# Reshaping a nanobody against a bacterial multi-ubiquitin domain protein

The starting design was a 116-residue nanobody that sat against a bacterial multi-ubiquitin domain-containing protein, using all three CDR loops and part of its framework. Every structure and binding effect described here was inferred by computation, not observed in an experiment.

Target sequence: MYENNDIDEVIDLEIYAKESKDTPFGRKVRYRVKIDDKYYIIDHREPTGRELLRIADMNPPEGYRLDQKLRGGATKKIELDEKVDLAQPGIERFITIPLDTTEG

Starting nanobody: EVQLQASGGGLVQAGGSLRLSCAASRSLSDFIYLGWYRQAPGKQRELVASILNNGYTYYPDSVKGRFAISRDNAENTVYLQMNSLKPEDTAVYYCNTIDHTLDDFWGQGTQVTVSS

Structure prediction before any mutation:
């Protein structure tokens, strides 16, 4: 569940790529994603779950589960080698869950 | 305001190496993102390397294994080490930063020309 303010904060890393708007370079696309409580800049469209975990400093990635938060509070598990398409509208939000063995 | 000064370009034979430098007018700790982009004539600007403030690096497949981004916080400088250069690496190379307020800064380009 997210607020209007979260949407406003995420809006337009694509549009901020036009900070180079006076150049003939065309648009560059950058994505702001939220992983747990932090924001990260991602400069390519389809990172894998493994890459997102490494970006969030969850090393080794094999020790963590990555879930994408969906509208309405549901989550979707992202496999380590699964590509996530960041070109979809709205903020991409993820949570990480350690895969520790049950020791207590 | 941030000033970014890119340098180190030049003419090199295929198979050779170059190191590009991008000196920043502020501490590199002010940035959450540092990147190198290139643009060949008639093509769109493309990412070739990036590094986040936590040290995570990304490279597209076209340069992975040949290019390495690094930074020197004491010198406020970002580097791009380019090895095993190919003629298709010929382009103007630009450095880029994003700060904590998500302001985007670009340096002037430096020309890299790789002869066959």

Residues are numbered sequentially along each chain, without an antibody numbering scheme. In CDR1, I32 and Y33 lay against the target's strand residue I41, and Y33 joined S50 of CDR2 in hydrogen bonding to the target's loop residue D43. Further along CDR2, N54, Y56 and Y58 met the target's H44 and the helix carrying E51, R54 and I55. CDR3 gathered around the target's R30 and R32, while the framework touched its F25, K28, R30 and D43.

Each round mutated the best design so far, called the reference, and was judged against it.

## CDR1 and CDR2, from the D43 loop to the helix

Round 1 made S50D + N54V, and predicted binding went down. S50 had hydrogen bonded to the target's D43, and N54 to the backbone of its I55. The variant had no reliable pose, so its new contacts are unknown. Aspartate would put one negative charge beside another, and a valine side chain cannot hydrogen bond, so either mutation could have been responsible.

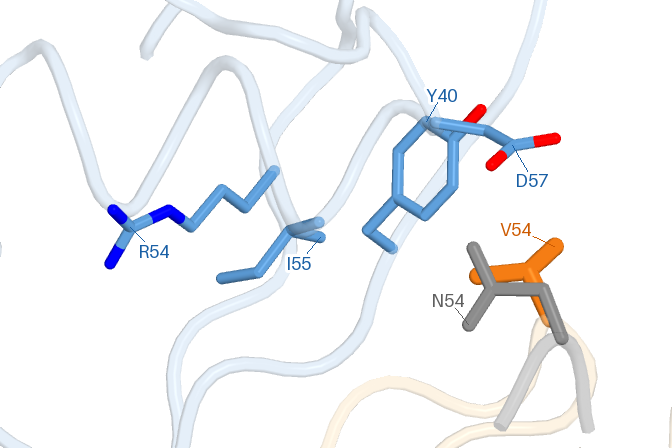
N54V overlaid on the earlier pose, with the old side chain in gray, the new one in orange and the target's Y40, R54, I55 and D57 in blue. Here and below, any dashes link polar atoms that lie close in one sampled model; the text counts only contacts that most of the models share.

In round 2, the Y33N + N54I variant performed worse than the reference in the predictions. Y33 had both rested on the target's I41 and D43 and hydrogen bonded to D43. Asparagine is polar but probably too short to do both jobs, while isoleucine at 54 would give up the bond to the target's I55 backbone. The complex could not be placed with confidence.

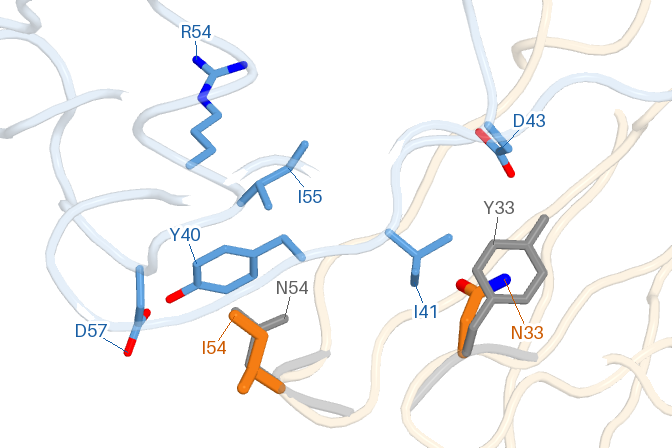
Y33N + N54I on the earlier pose, near the target's I41, D43, R54 and I55.

With Y33V + D104N, in round 3, binding was likely to be poorer. Valine lacks the ring and hydroxyl that Y33 offered the target's I41 and D43, and asparagine lacks the charge behind D104's salt bridge to the target's R30. No clear pose emerged, and the round could not separate the two effects.

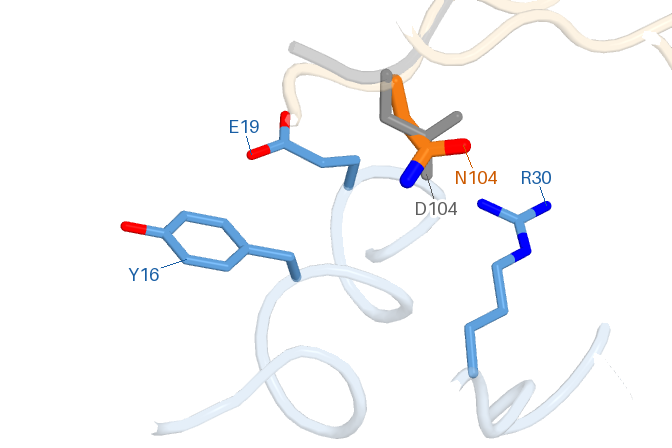
D104N on the earlier pose, with the target's Y16, E19 and R30.

Round 4 brought I32A + Y58F, which was computed to be beneficial for binding. I32 had leaned on the target's I41, which the smaller alanine only grazed. Y58 had touched the target's H44 and E51, and phenylalanine, the same ring without the hydroxyl, kept only H44. The framework's Q39, R45 and Y94 also lost contacts with the target's F25, including R45's backbone hydrogen bond. These losses do not explain the gain, and neither mutation can be credited alone. The pair was carried forward as the new reference.

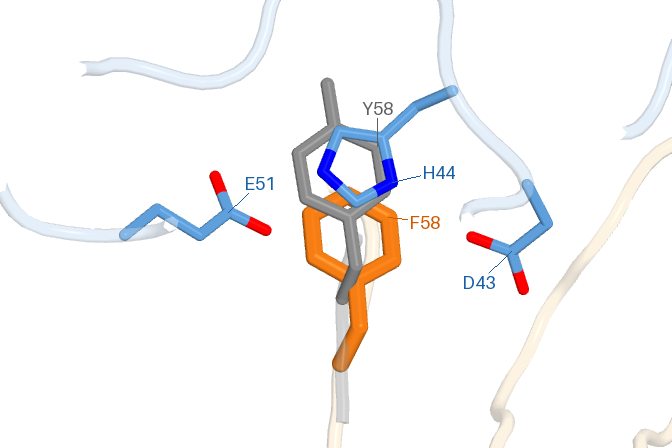
Y58F beside the target's D43, H44 and E51.

## CDR2 against H44 and E51, with partners in the other loops

In round 5, scoring L52I + Y56F suggested far poorer binding. L52 had only brushed the target's Y40, I41 and I55, whereas Y56 had lain across its E51, R54 and I55 and hydrogen bonded to E51. The variant had no dependable pose. Losing the tyrosine hydroxyl is a plausible cause, although isoleucine branches closer to the backbone than leucine and may also have disturbed the loop.

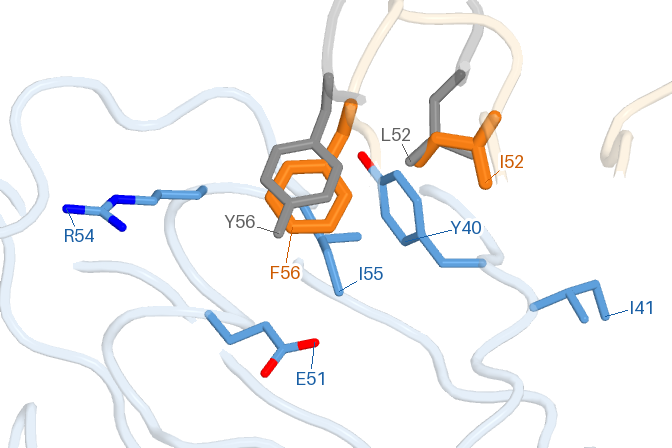
L52I + Y56F with the target's Y40, I41, E51, R54 and I55.

Round 6 tried F58S alone, and predicted binding fell sharply. F58 had rested against the target's H44, and with serine there the modelled arrangement became uncertain. Because this was a single mutation, the loss belongs to position 58. A broad aromatic face suits a histidine ring, and a small polar side chain probably cannot cover it.

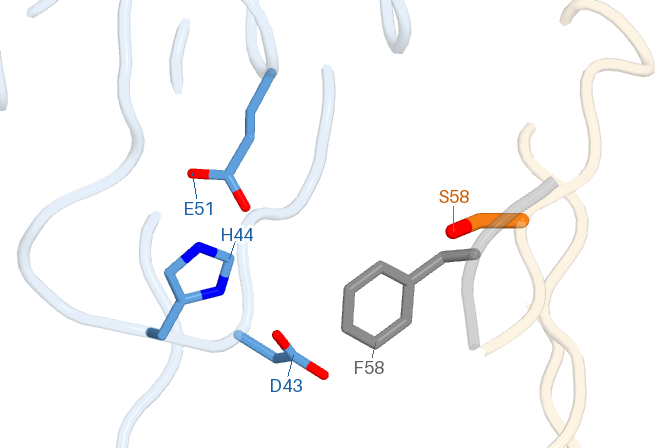
F58S next to the target's D43, H44 and E51.

The Y33G + F58S variant of round 7 was modelled as performing far worse than the reference. It removed both the ring on the target's H44 and the entire side chain on its I41 and D43, and it gave no trustworthy pose. F58S had already caused a large drop by itself, so this round said little about glycine at 33.

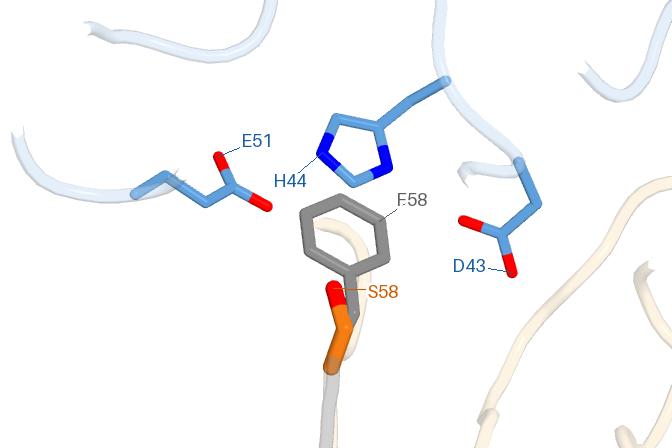
F58S on the earlier pose, shown with the target's D43, H44 and E51.

With F58L + N96L in round 8, binding was expected to be much poorer. Leucine at 58 would stay hydrophobic but offer the target's H44 no flat ring. Leucine at 96, in CDR3, would replace a hydrogen bond to the target's R30 with a nonpolar group beside a charge. Both are reasonable suspects, and there was no settled pose to help choose between them.

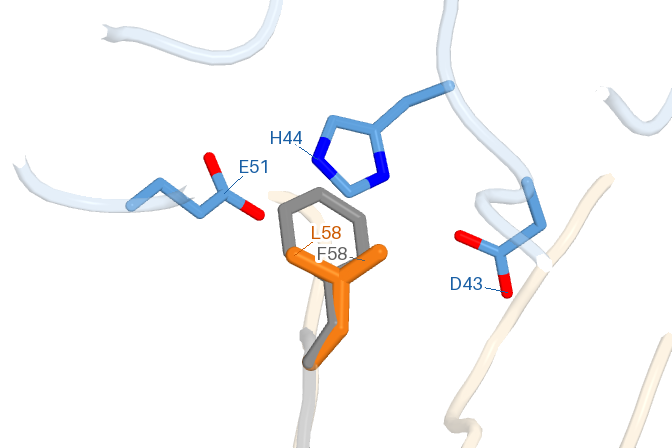
F58L overlaid on the earlier pose, by the target's D43, H44 and E51.

For binding, round 9's Y33V + F58W was predicted to be strongly detrimental. Tryptophan kept position 58 aromatic, though it may have been too bulky for the site on the target's H44. Valine again removed what Y33 gave the target's I41 and D43. Its presence, and the lack of a reliable pose, prevent a separate verdict on tryptophan.

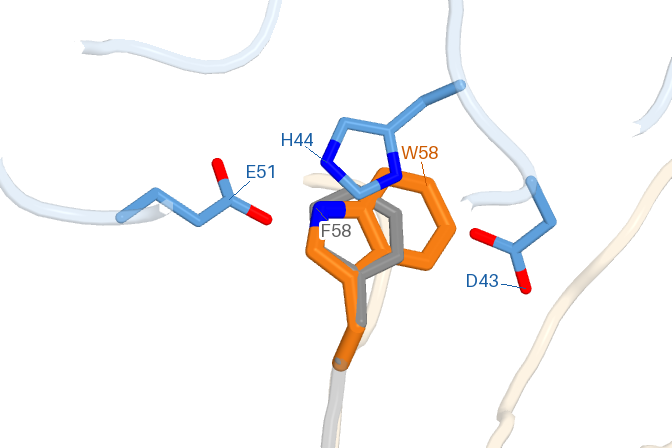
F58W on the earlier pose, facing the target's D43, H44 and E51.

In round 10, scoring Y33F + N54D pointed to much weaker binding, again with the pose unresolved. Both swaps preserve shape fairly well, but each removes a hydrogen bond donor. Phenylalanine cannot bond to the target's D43 as Y33 did, and charged aspartate cannot donate to the target's I55 backbone, which was probably N54's role. This hints that shape alone is insufficient at one or both positions.

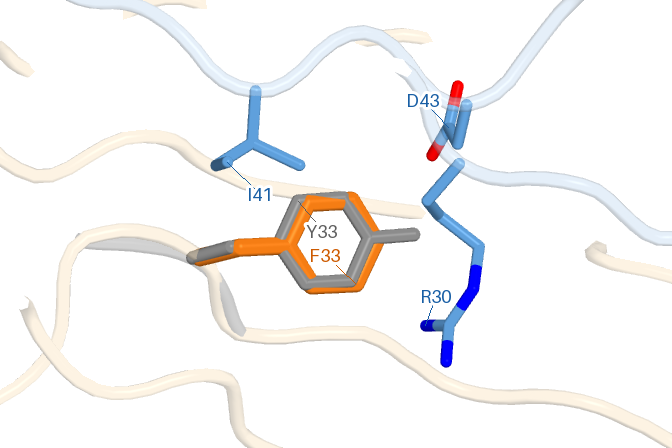
Y33F on the earlier pose, with the target's R30, I41 and D43.

Round 11 made L102I in CDR3, and computed binding dropped steeply. L102 had lain against the target's R32, whose long side chain offers some nonpolar surface. Isoleucine is the same size and similarly hydrophobic, yet the variant could not be confidently positioned. The old contact does not explain so large an effect.

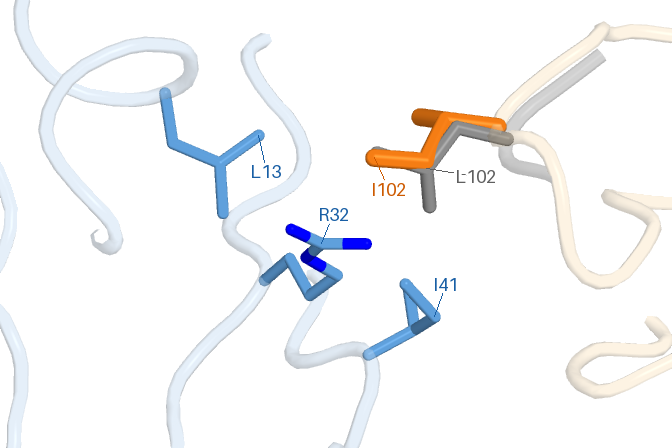
L102I on the earlier pose, near the target's L13, R32 and I41.

The F58Y + I98E variant in round 12 performed far below the reference in the predictions. Tyrosine restored the starting residue opposite the target's H44, while glutamate replaced an isoleucine that had rested on the target's R30. An acid beside an arginine looks attractive, but no convincing pose appeared. Position 98 may need nonpolar contact more than charge, though the reversal at 58 could also have contributed.

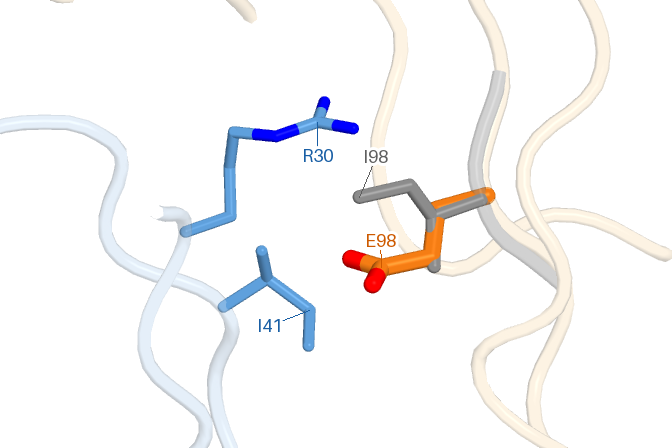
I98E overlaid on the earlier pose, beside the target's R30 and I41.

With Y56R alone, in round 13, binding was likely to be far poorer. Y56 had hydrogen bonded to the target's E51 and covered that stretch of helix through R54 and I55. Arginine could in principle pair with E51, but it would give up the ring and bring a positive charge near the target's R54. Those costs may be why the variant found no clear pose.

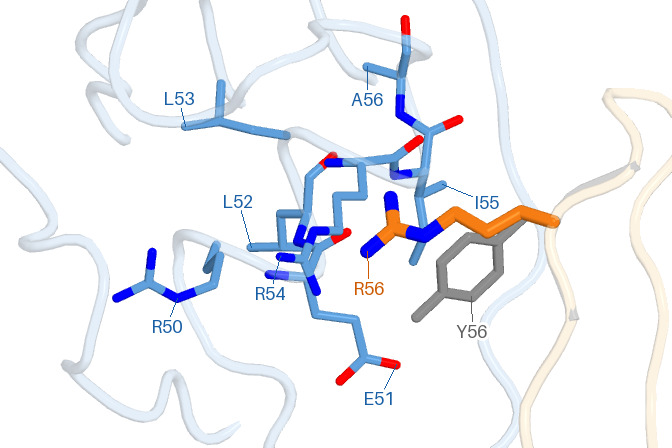
Y56R on the earlier pose, along the target's R50 to A56, including E51, R54 and I55.

## CDR3 and CDR1 around R30, R32 and I41

Round 14 combined L102I + D103N, and the predicted effect on binding was strongly beneficial. Where L102 had touched the target's R32, I102 reached both R32 and V10, a natural hydrophobic partner. Position 103 made no lasting contact with the target as either aspartate or asparagine.

L102I alone had fared badly on the same reference, so adding D103N made the difference, although D103N was never tried by itself. Removing that charge may have changed how the loop settled, or eased repulsion from the target's acidic N-terminal region, but the contacts do not establish either idea. The pair became the new reference.

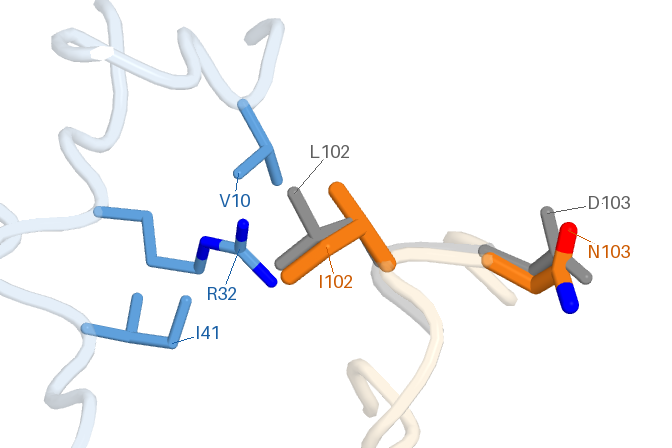
L102I + D103N with the target's V10, R32 and I41, the old binder laid onto the new pose.

In round 15, scoring Y33L + I98W suggested a large loss of binding. In this reference, I98 nestled against the target's V10, R30 and I41, where tryptophan might simply be too large. Leucine at 33 could still offer nonpolar contact to the target's I41 but could not hydrogen bond to its D43. The pose was too uncertain to show which mattered.

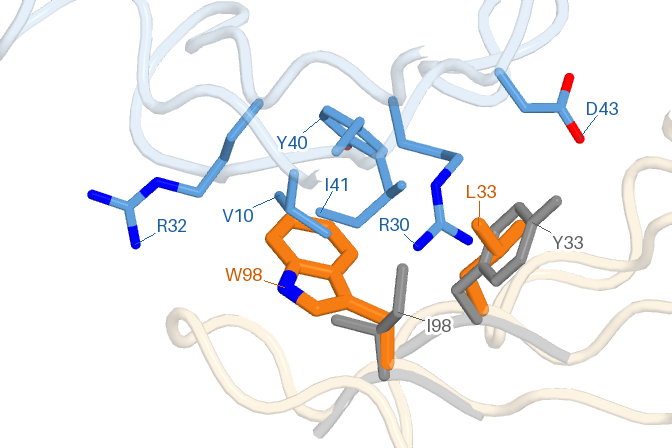
Y33L + I98W on the earlier pose, among the target's V10, R30, R32, Y40, I41 and D43.

Round 16 tried Y33Q + I98V, and predicted binding went down a long way. Glutamine can hydrogen bond but lacks the ring that Y33 laid on the target's I41 and D43. Valine is one carbon shorter than I98 and might fall short of the target's V10, R30 and I41. With no dependable pose, neither explanation could be checked.

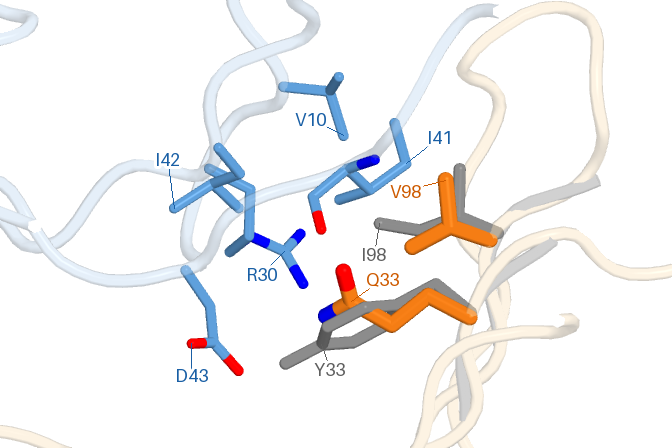
Y33Q + I98V on the earlier pose, with the target's V10, R30, I41, I42 and D43.

In round 17, the D104N variant performed better than the reference in the predictions. D104's salt bridge to the target's R30 gave way to a hydrogen bond, and N104 also bonded to the backbone of the target's I7 and D8. The framework's W106 gained a hydrogen bond to that same D8, while I98 lost touch with the target's V10.

An amide can both donate and accept hydrogen bonds, and being neutral it probably sits more comfortably near the target's acidic D8. D104N had been part of a losing pair in round 3, but that was with Y33V and on the starting design. Here it stood alone, and it was carried forward.

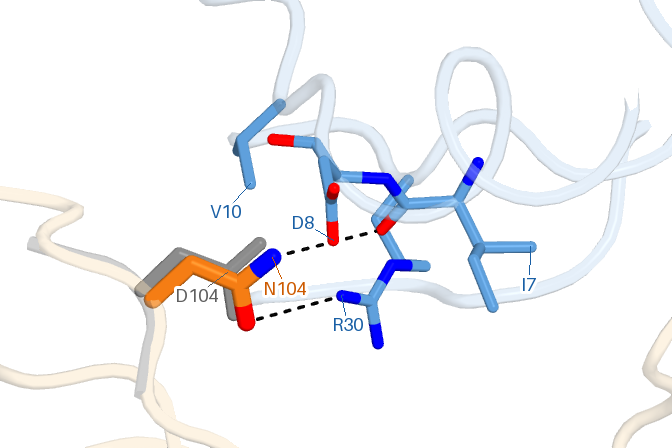
D104N with the target's I7, D8, V10 and R30.

With T101D in round 18, binding was expected to be comparable. Neither threonine nor aspartate held a steady contact with the target, which fits the lack of a clear effect. The reference stayed as it was.

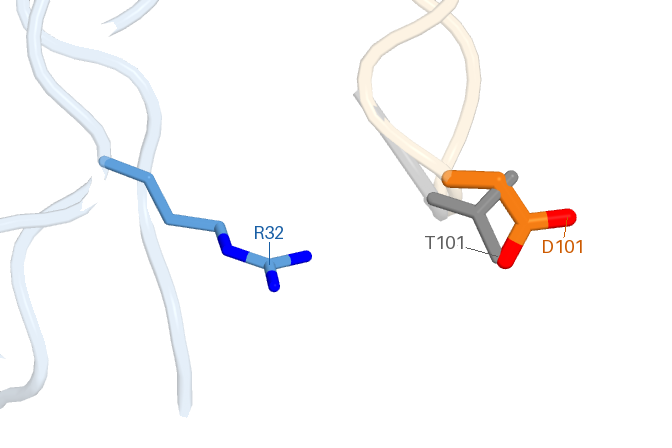
T101D near the target's R32.

## The whole interface

The best design was the one from round 17, carrying I32A + Y58F + L102I + D103N + D104N. It had a confidently modelled interface and was predicted to bind far better than the start.

Final nanobody: EVQLQASGGGLVQAGGSLRLSCAASRSLSDFAYLGWYRQAPGKQRELVASILNNGYTFYPDSVKGRFAISRDNAENTVYLQMNSLKPEDTAVYYCNTIDHTINNFWGQGTQVTVSS

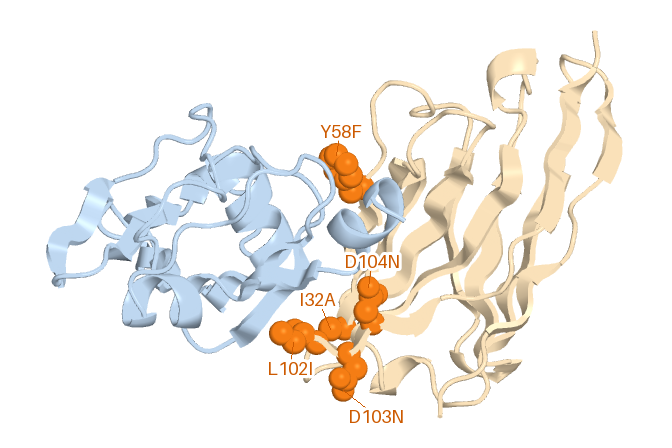
The final complex, with the target in pale blue, the binder in pale orange and the side chains that differ from the start as orange spheres.

On the CDR1 and CDR2 side, the predictions favored aromatic rings supported by hydrogen bonds. The binder's Y33 covered the target's I41 and, with S50, bonded to its D43. N54 held the backbone of the target's I55, Y56 lay on the helix and bonded to its E51, and F58 covered its H44. Every variant that replaced Y33 or N54 fared worse, though always alongside another mutation. The clearest things to avoid were serine at 58 and arginine at 56, each strongly unfavorable alone.

On the CDR3 side, the predictions favored medium-sized hydrophobic residues and neutral amides. The binder's I98 rested on the target's I41, and I102 on its V10 and R32, but isoleucine at 102 paid off only together with N103. N96, N104 and the framework's Y37 hydrogen bonded to the target's R30, while N104 and W106 engaged its I7 and D8.

The target's arginines did not translate into a preference for acids. Variants with glutamate at 98 or aspartate at 50 or 54 lost ground, each in a pair, and aspartate at 101 brought no clear gain. Even at 104, where aspartate formed a salt bridge, the predictions came to favor an amide that could bond to both the target's R30 and its backbone.